A nanobody against a nucleotidyltransferase domain protein from Desulfobacteraceae

A tyrosine on a helix provided the only aromatic ring in an otherwise aliphatic, polar and charged site. The site belonged to the target, a polymerase beta nucleotidyltransferase domain-containing protein from Desulfobacteraceae, and the binder was a 117-residue nanobody. All structures and binding outcomes here were estimated by computation, and none was measured.

Target sequence, possibly a single domain of the protein: MTEDKKMIENLKKIFHELQHYFIFVYLFGSLARKDHTESSDLDIAVYVEENIKQDYFDIKSELYLQLSRALKINRIDIVVMNQCQNLMLLNNIITHGQLIYEKDQSARIEYEQKISHNAIDFKHQRKRVMGV

Starting nanobody: QVQLVESGGGLVQSGDSLRLSCTASGRTISSFIMGWYRQAPGKRRELVADIDIVDNTNYADSVKGRFTISRDNTKDTVYLQMNSLKPEDTAVYYCNAEQLLPSGEYWGKGTQVTVSS

Predicted complex (target, then binder):
């Protein structure tokens, strides 16, 4: 089994055990494309349960520690999609990322449709302003 | 909200084996990093072994090759198999459960292991 495949299987197990906190999770960046670089070993995007009372910063920090310890890596980037305002990054994640955990498919599909629609609308607005 | 109960300690002779068990109640242990620590009189509590949620294990140098940690999530139990025991292994052995999300750490009351020469 390749090291990447083992990493992904471990991630799936970790997020299954953390299912109380997350609705869906993507792997993105170089690991999802199998194009490893030295800038980061792991890029994870999470959508947190809406009814969680903990601060998103605390959840992100604790998740970082959990992943770093379990996977024995230090270069981890975690995006909390609930509060991320980078529409192009979010569109890239849902389009090219690998879904590694999903608790509620309907919630994920609704979110993806919202991001895709907003990304298309943003591109059309930029075209209009620039005289296309 | 997690309670940990150790068992299996006792008095043995040098070279003997013991198996410690730690059973959790209140919550399943599948999302915890489970560990065994020991404390001899007059010494600091030290890590003996731990096992994370993806079953990576880590051992103190002094016990490598002799001790084995394992877990059974269906029984909410973690084990420490201690082989080739030495007088230096004499200590109170404590079970530890660490959860990082939400942050929490739980300790058992400990079980005495005494190894006579």
């Amino acid at each position: 089994m390749t090291e990447d495949k083992k990493m992904i299987e471990n991630l799936k197990k970790i997020f299954h055990e953390l299912q109380h906190y997350f609705i869906f999770v993507y792997l993105f960046g170089s690991l999802a494309r199998k194009d490893h670089t030295e800038s980061s070993d792991l890029d994870i995007a999470v959508y947190v349960e809406e009814n969680i009372k903990q601060d998103y910063f605390d959840i992100k920090s604790e998740l970082y520690l959990q992943l770093s310890r379990a996977l024995k890596i230090n270069r981890i980037d975690i995006v909390v999609m609930n509060q991320c305002q980078n529409l192009m990054l979010l569109n890239n994640i849902i389009t090219h990322g690998q879904l590694i955990y999903e608790k509620d498919q309907s919630a994920r599909i609704e979110y993806e449709q919202k991001i895709s629609h907003n990304a298309i609308d943003f591109k059309h607005q930029r075209k209009r302003v620039m005289g296309v | 909200q997690v309670q940990l109960v150790e068992s299996g300690g006792g008095l043995v002779q040098s070279g003997d084996s013991l198996r410690l068990s730690c059973t959790a109640s209140g919550r399943t242990i599948s999302s915890f990093i489970m560990g065994w620590y020991r404390q001899a009189p007059g010494k600091r509590r030290e890590l003996v072994a731990d096992i994370d949620i993806v079953d990576n294990t880590n051992y103190a140098d002094s016990v490598k090759g002799r001790f084995t940690i394992s877990r059974d999530n269906t029984k909410d139990t973690v084990y420490l198999q201690m082989n080739s025991l030495k007088p230096e292994d004499t200590a109170v052995y404590y079970c530890n459960a660490e959860q990082l999300l939400p942050s929490g750490e739980y300790w058992g009351k400990g079980t005495q292991v005494t190894v006579s020469s």

Residues are numbered sequentially along each chain, without an antibody numbering scheme. All edits were in the binder, and each variant was made from, and compared with, the best design so far. The starting design could not be placed on the target with confidence.

Following N56E in CDR2, the binder was predicted to bind less tightly. The edit replaced a neutral amide with a longer acid, but neither version docked convincingly, so no contact could explain the decline.

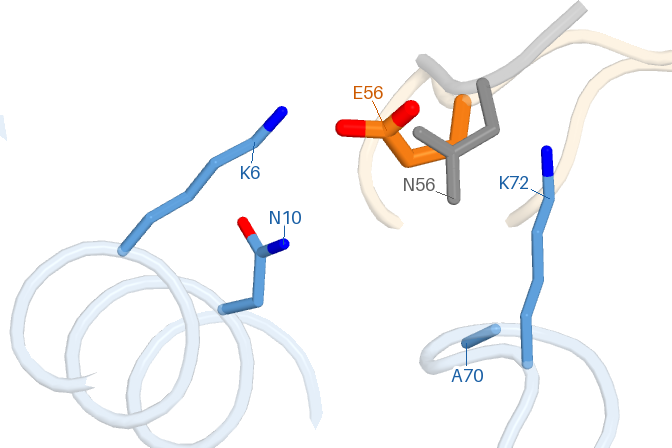
Binder edit N56E with target K6, N10, A70 and K72, showing, as in all close-ups, the old side chain in gray, the new one in orange and target residues in blue. The close-ups each come from a single predicted structure, whose polar contacts are dashed; only those that persist from model to model count as bonds in the text.

S31Y/I33Y/P102K was computed to be unfavorable for binding. Aromatic rings in CDR1 and a positive charge in CDR3 left the placement as uncertain as before, and their effects could not be separated.

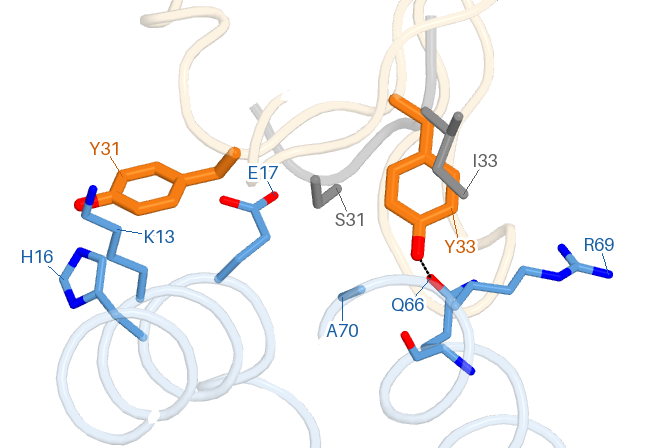
Binder edits S31Y and I33Y with target K13, H16, E17, Q66, R69 and A70.

When S31N was modeled, the complex was destabilized. Exchanging a hydroxyl for a larger polar group in CDR1 gave no reliable binding mode, and thus no contacts to interpret.

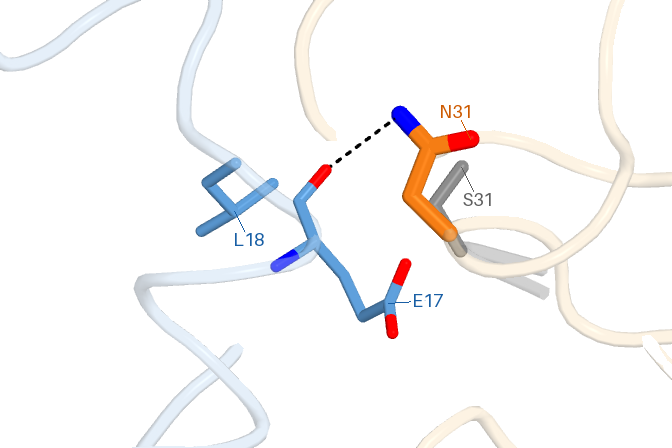
Binder edit S31N with target E17 and L18.

Following S31P, the binder was predicted to bind far more tightly, and this became the best design so far. A defined binding mode emerged, although the proline itself only grazed target E17. Proline restricts the backbone as serine, asparagine and tyrosine cannot, so it may have held CDR1 in a shape that suited the site.

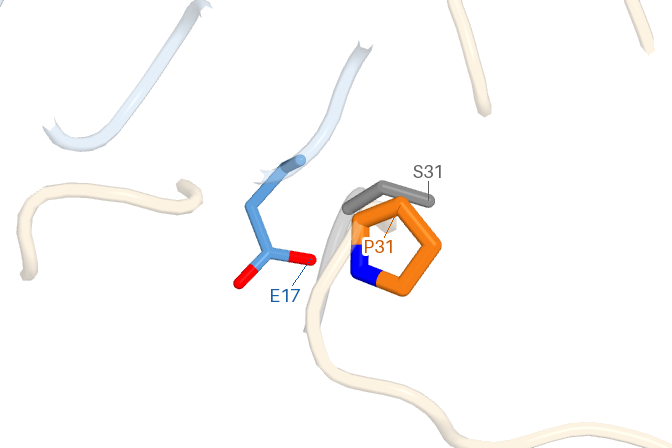
Binder edit S31P with target E17.

S30R/V54A/L100V was computed to be strongly unfavorable for binding. In CDR1, S30 had hydrogen-bonded to target E17. In CDR2, V54 had nestled against target N10, K13, I14 and A70, while in CDR3, L100 had lain against target L65, Q66 and R69. With the serine enlarged and both hydrophobic residues shortened, the binder no longer docked reliably, though no single edit could be blamed.

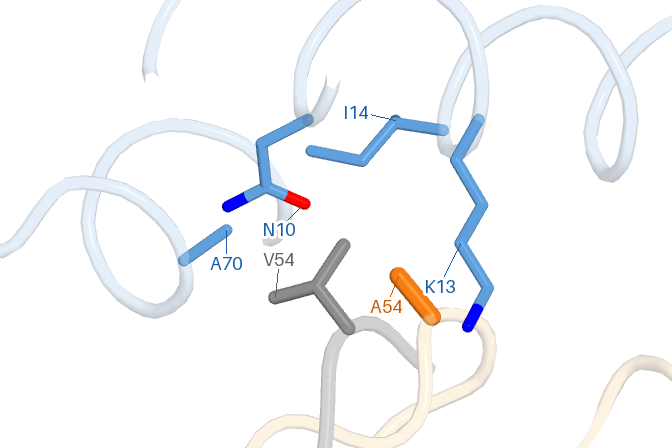
Binder edit V54A with target N10, K13, I14 and A70.

When P102G was modeled in CDR3, the complex was destabilized. The proline had rested against the target's tyrosine, Y21, whereas glycine made a backbone hydrogen bond to target E62. Binder L100 and L101 gained backbone hydrogen bonds to target Q66 and Y21, and L100 reached target L18. However, binder L101 left target I59, and the salt bridges from binder D55 and E98 to target K13 and R69 broke. A more flexible loop probably cost more than the new bonds returned.

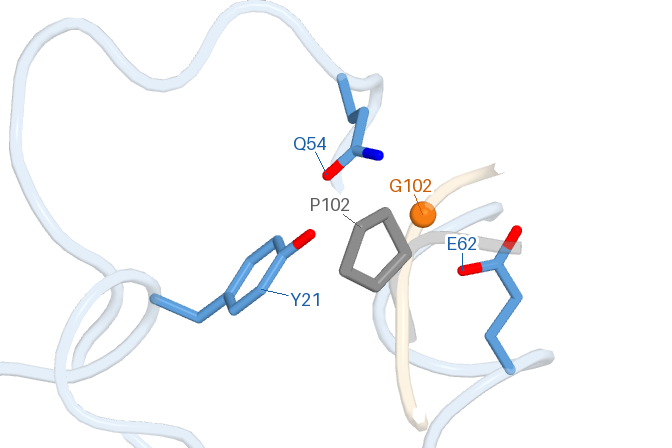
Binder edit P102G with target Y21, Q54 and E62.

Following N56Y/L100N, the binder was predicted to bind far less tightly. N56 had hydrogen-bonded to the backbone of target A70 and leaned on target K72, and L100 had covered target L65, Q66 and R69. The variant had no dependable placement. A bulky ring may have fitted poorly at 56, or an amide may have been a poor substitute for leucine at 100, or both.

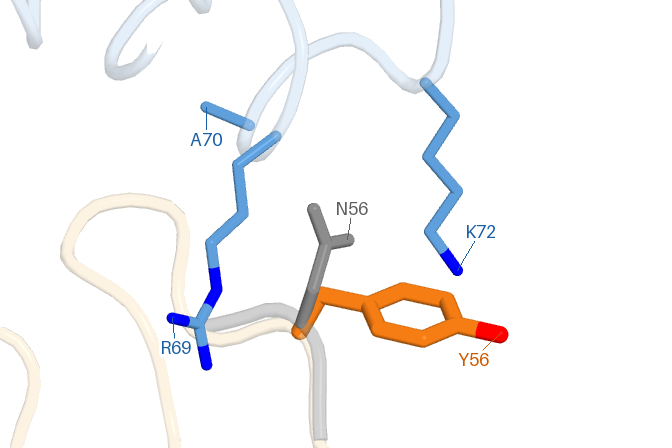
Binder edit N56Y, laid onto the earlier design's pose, with target R69, A70 and K72.

D52P/T57A in CDR2 was computed to be favorable for binding, and both edits were carried forward. D52 had only brushed target R69 and A70, but proline settled against A70. T57 had made no lasting contact, whereas A57 formed a backbone hydrogen bond to target K72. A closer fit of the loop may have outweighed the loss of the salt bridge between binder D55 and target K13, though neither edit was tested alone.

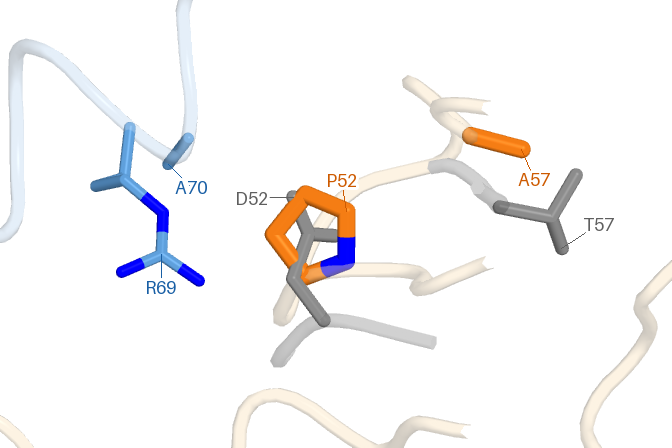
Binder edits D52P and T57A with target R69 and A70.

When S103K was modeled in CDR3, the complex was stabilized, and the edit was kept. Serine had scarcely reached target E62, while the longer lysine lay against it. A positive charge plausibly suited this acidic neighbor, although no salt bridge appeared.

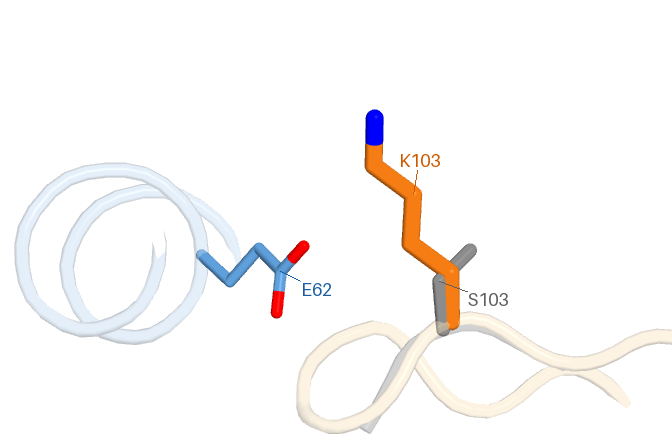
Binder edit S103K with target E62.

Following I53Y/L100Q, the binder was predicted to bind less tightly. I53 in CDR2 had rested on target E17, and L100 on target L65, Q66 and R69, but the variant docked elsewhere. Y53 lay against target M88, L89 and N92 and hydrogen-bonded to N92. Q100 met target N86, L87, M88 and F122, with hydrogen bonds to N86 and the backbone of L87 and M88. The move suggested that the original site favored an aliphatic side chain at one or both positions.

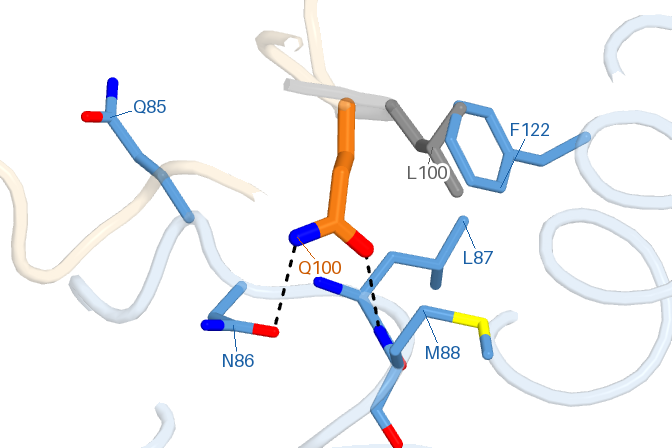
Binder edit L100Q, with the old binder laid onto the new pose, and target Q85, N86, L87, M88 and F122.

Q99R in CDR3 was computed to be unfavorable for binding. Neither glutamine nor arginine kept any consistent hold on the target, so the contacts did not explain the result.

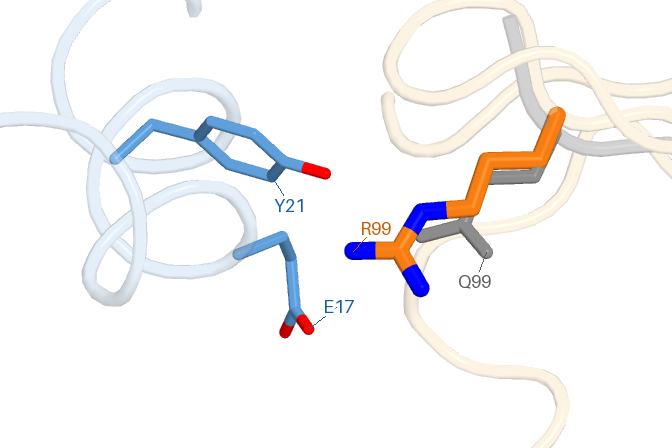
Binder edit Q99R with target E17 and Y21.

When E98F was modeled in CDR3, the complex was greatly destabilized. The glutamate's salt bridge to target R69 gave way to a ring lying on target L65. Binder I33, P52 and I53 gained contact with target L65, R69 and Q66, respectively, but binder L100 lost its hold on all of these. The ring may have displaced the leucine in addition to removing a charge pair.

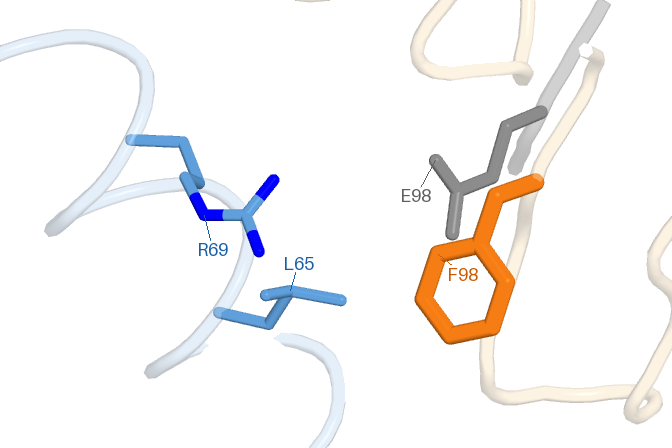
Binder edit E98F with target L65 and R69.

Following N58S/E98F/Q99R, the binder was predicted to bind more tightly, and all three edits were retained. In CDR2, S58 only grazed target K72, as the asparagine had. F98 again traded the salt bridge with target R69 for contact with L65, and R99 now brushed target E62, L65 and Q66. Binder I33 gained target L65 and Q66, and P52 gained R69, while binder L101 lost target F22.

Binder L100 again left target Q66 and R69, but this time stayed on L65, which may have helped. Since E98F and Q99R had each been unfavorable alone and N58S was never isolated, the gain could be credited only to the combination. The contacts explained the reversal only in part.

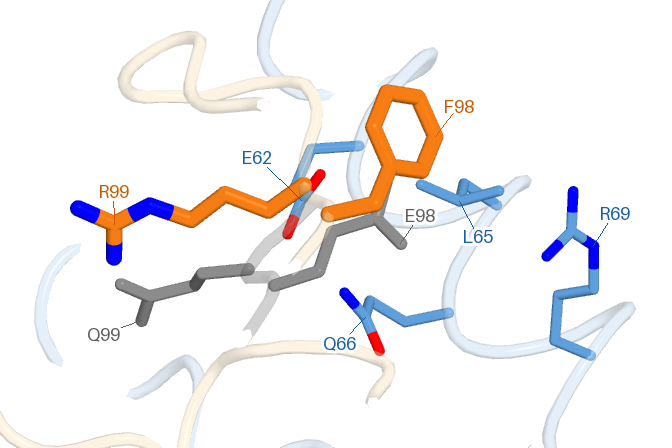
Binder edits E98F and Q99R with target E62, L65, Q66 and R69.

F98P/L101T in CDR3 was computed to be strongly unfavorable for binding. F98 had covered target L65. L101 had fitted among target Y21, Q54, D58, I59 and E62, with backbone hydrogen bonds to Y21 and E62. The variant lost its defined placement, perhaps because proline distorted the loop or because the smaller, polar threonine could not fill the leucine's space.

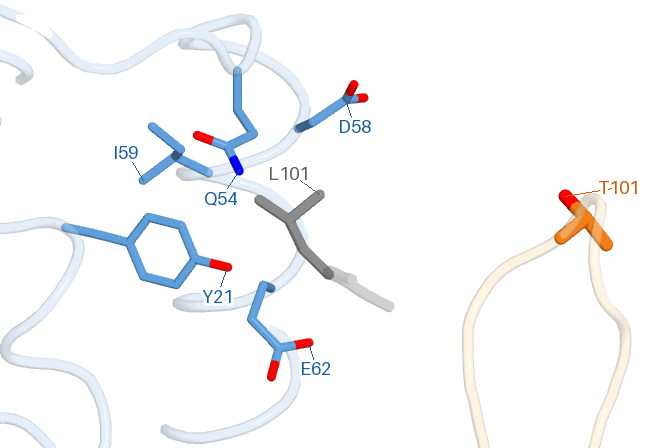
Binder edit L101T, laid onto the earlier design's pose, with target Y21, Q54, D58, I59 and E62.

When V54Q was modeled, the complex was greatly destabilized. The valine had sat against target N10, K13 and A70, and with glutamine no credible binding mode remained. This spot probably favored a compact, branched hydrophobe over a longer polar chain, a reading also consistent with the variant that carried alanine here.

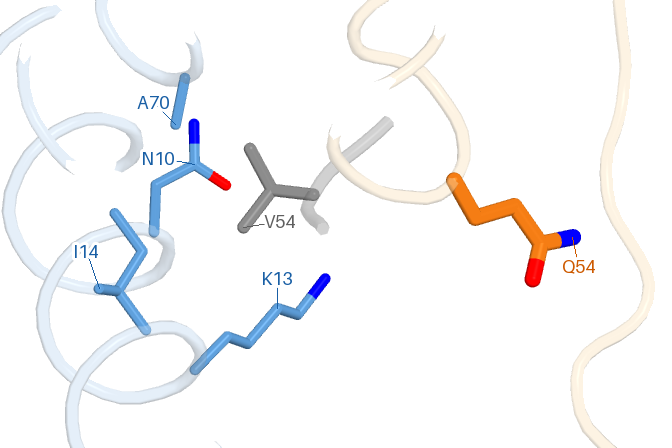
Binder edit V54Q, laid onto the earlier design's pose, with target N10, K13, I14 and A70.

Following S30D, the binder was predicted to bind far less tightly. The serine had hydrogen-bonded to target E17, and the variant could not be placed reliably. Aspartate cannot normally donate that bond and would repel the glutamate. Arginine had also been part of a much poorer variant, so the likely need was a small donor, and not simply an opposite charge.

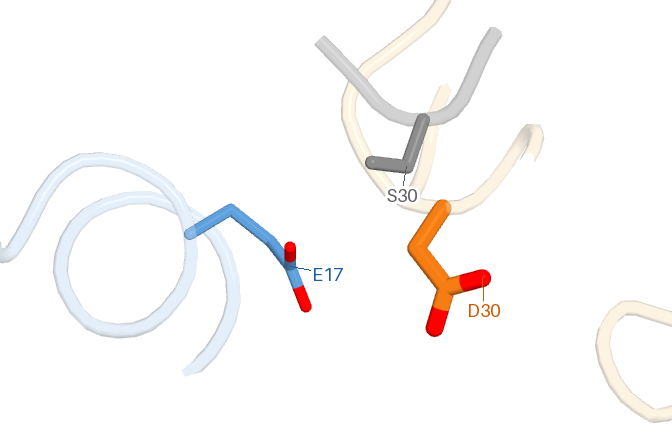
Binder edit S30D with target E17.

The best design overall carried S31P/D52P/T57A/N58S/E98F/Q99R/S103K. It had a confidently modeled interface and was predicted to bind far more tightly than the start.

Final nanobody: QVQLVESGGGLVQSGDSLRLSCTASGRTISPFIMGWYRQAPGKRRELVADIPIVDNASYADSVKGRFTISRDNTKDTVYLQMNSLKPEDTAVYYCNAFRLLPKGEYWGKGTQVTVSS

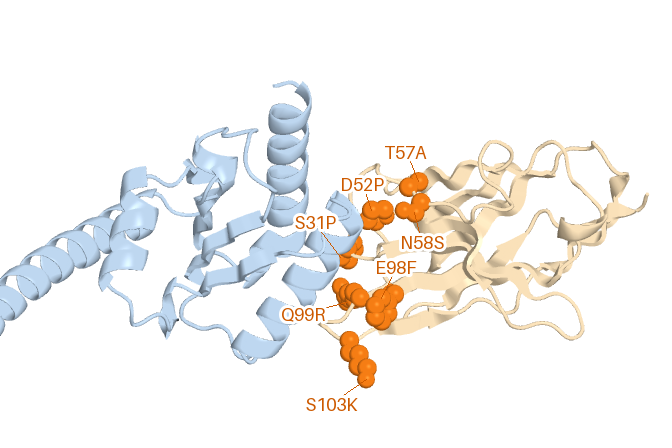
The final complex, with the target in pale blue, the binder in pale orange and side chains that differ from the start as orange spheres.

Against this target, the predictions favored a small hydrogen-bond donor at binder position 30, facing target E17, with proline at 31. In CDR2 they favored compact hydrophobes, with P52 on target R69 and A70, I53 on I14, E17 and Q66, and V54 on N10, K13 and A70. Binder N56 and the backbone of A57 supplied hydrogen bonds around target K72.

Target L65 was covered by the hydrophobic binder residues I33, F98 and L100, although F98 was favored only alongside S58 and R99. Binder L101 fitted beside target Y21 and I59, and the backbones of both leucines bonded to target E62. Proline was preferred to glycine at 102, and lysine to serine at 103. The predictions argued against an acid at 30 and a long polar side chain at 54. Less certainly, since those edits came in groups, they also disfavored rings at 53 or 56 and smaller or polar replacements for the leucines at 100 and 101.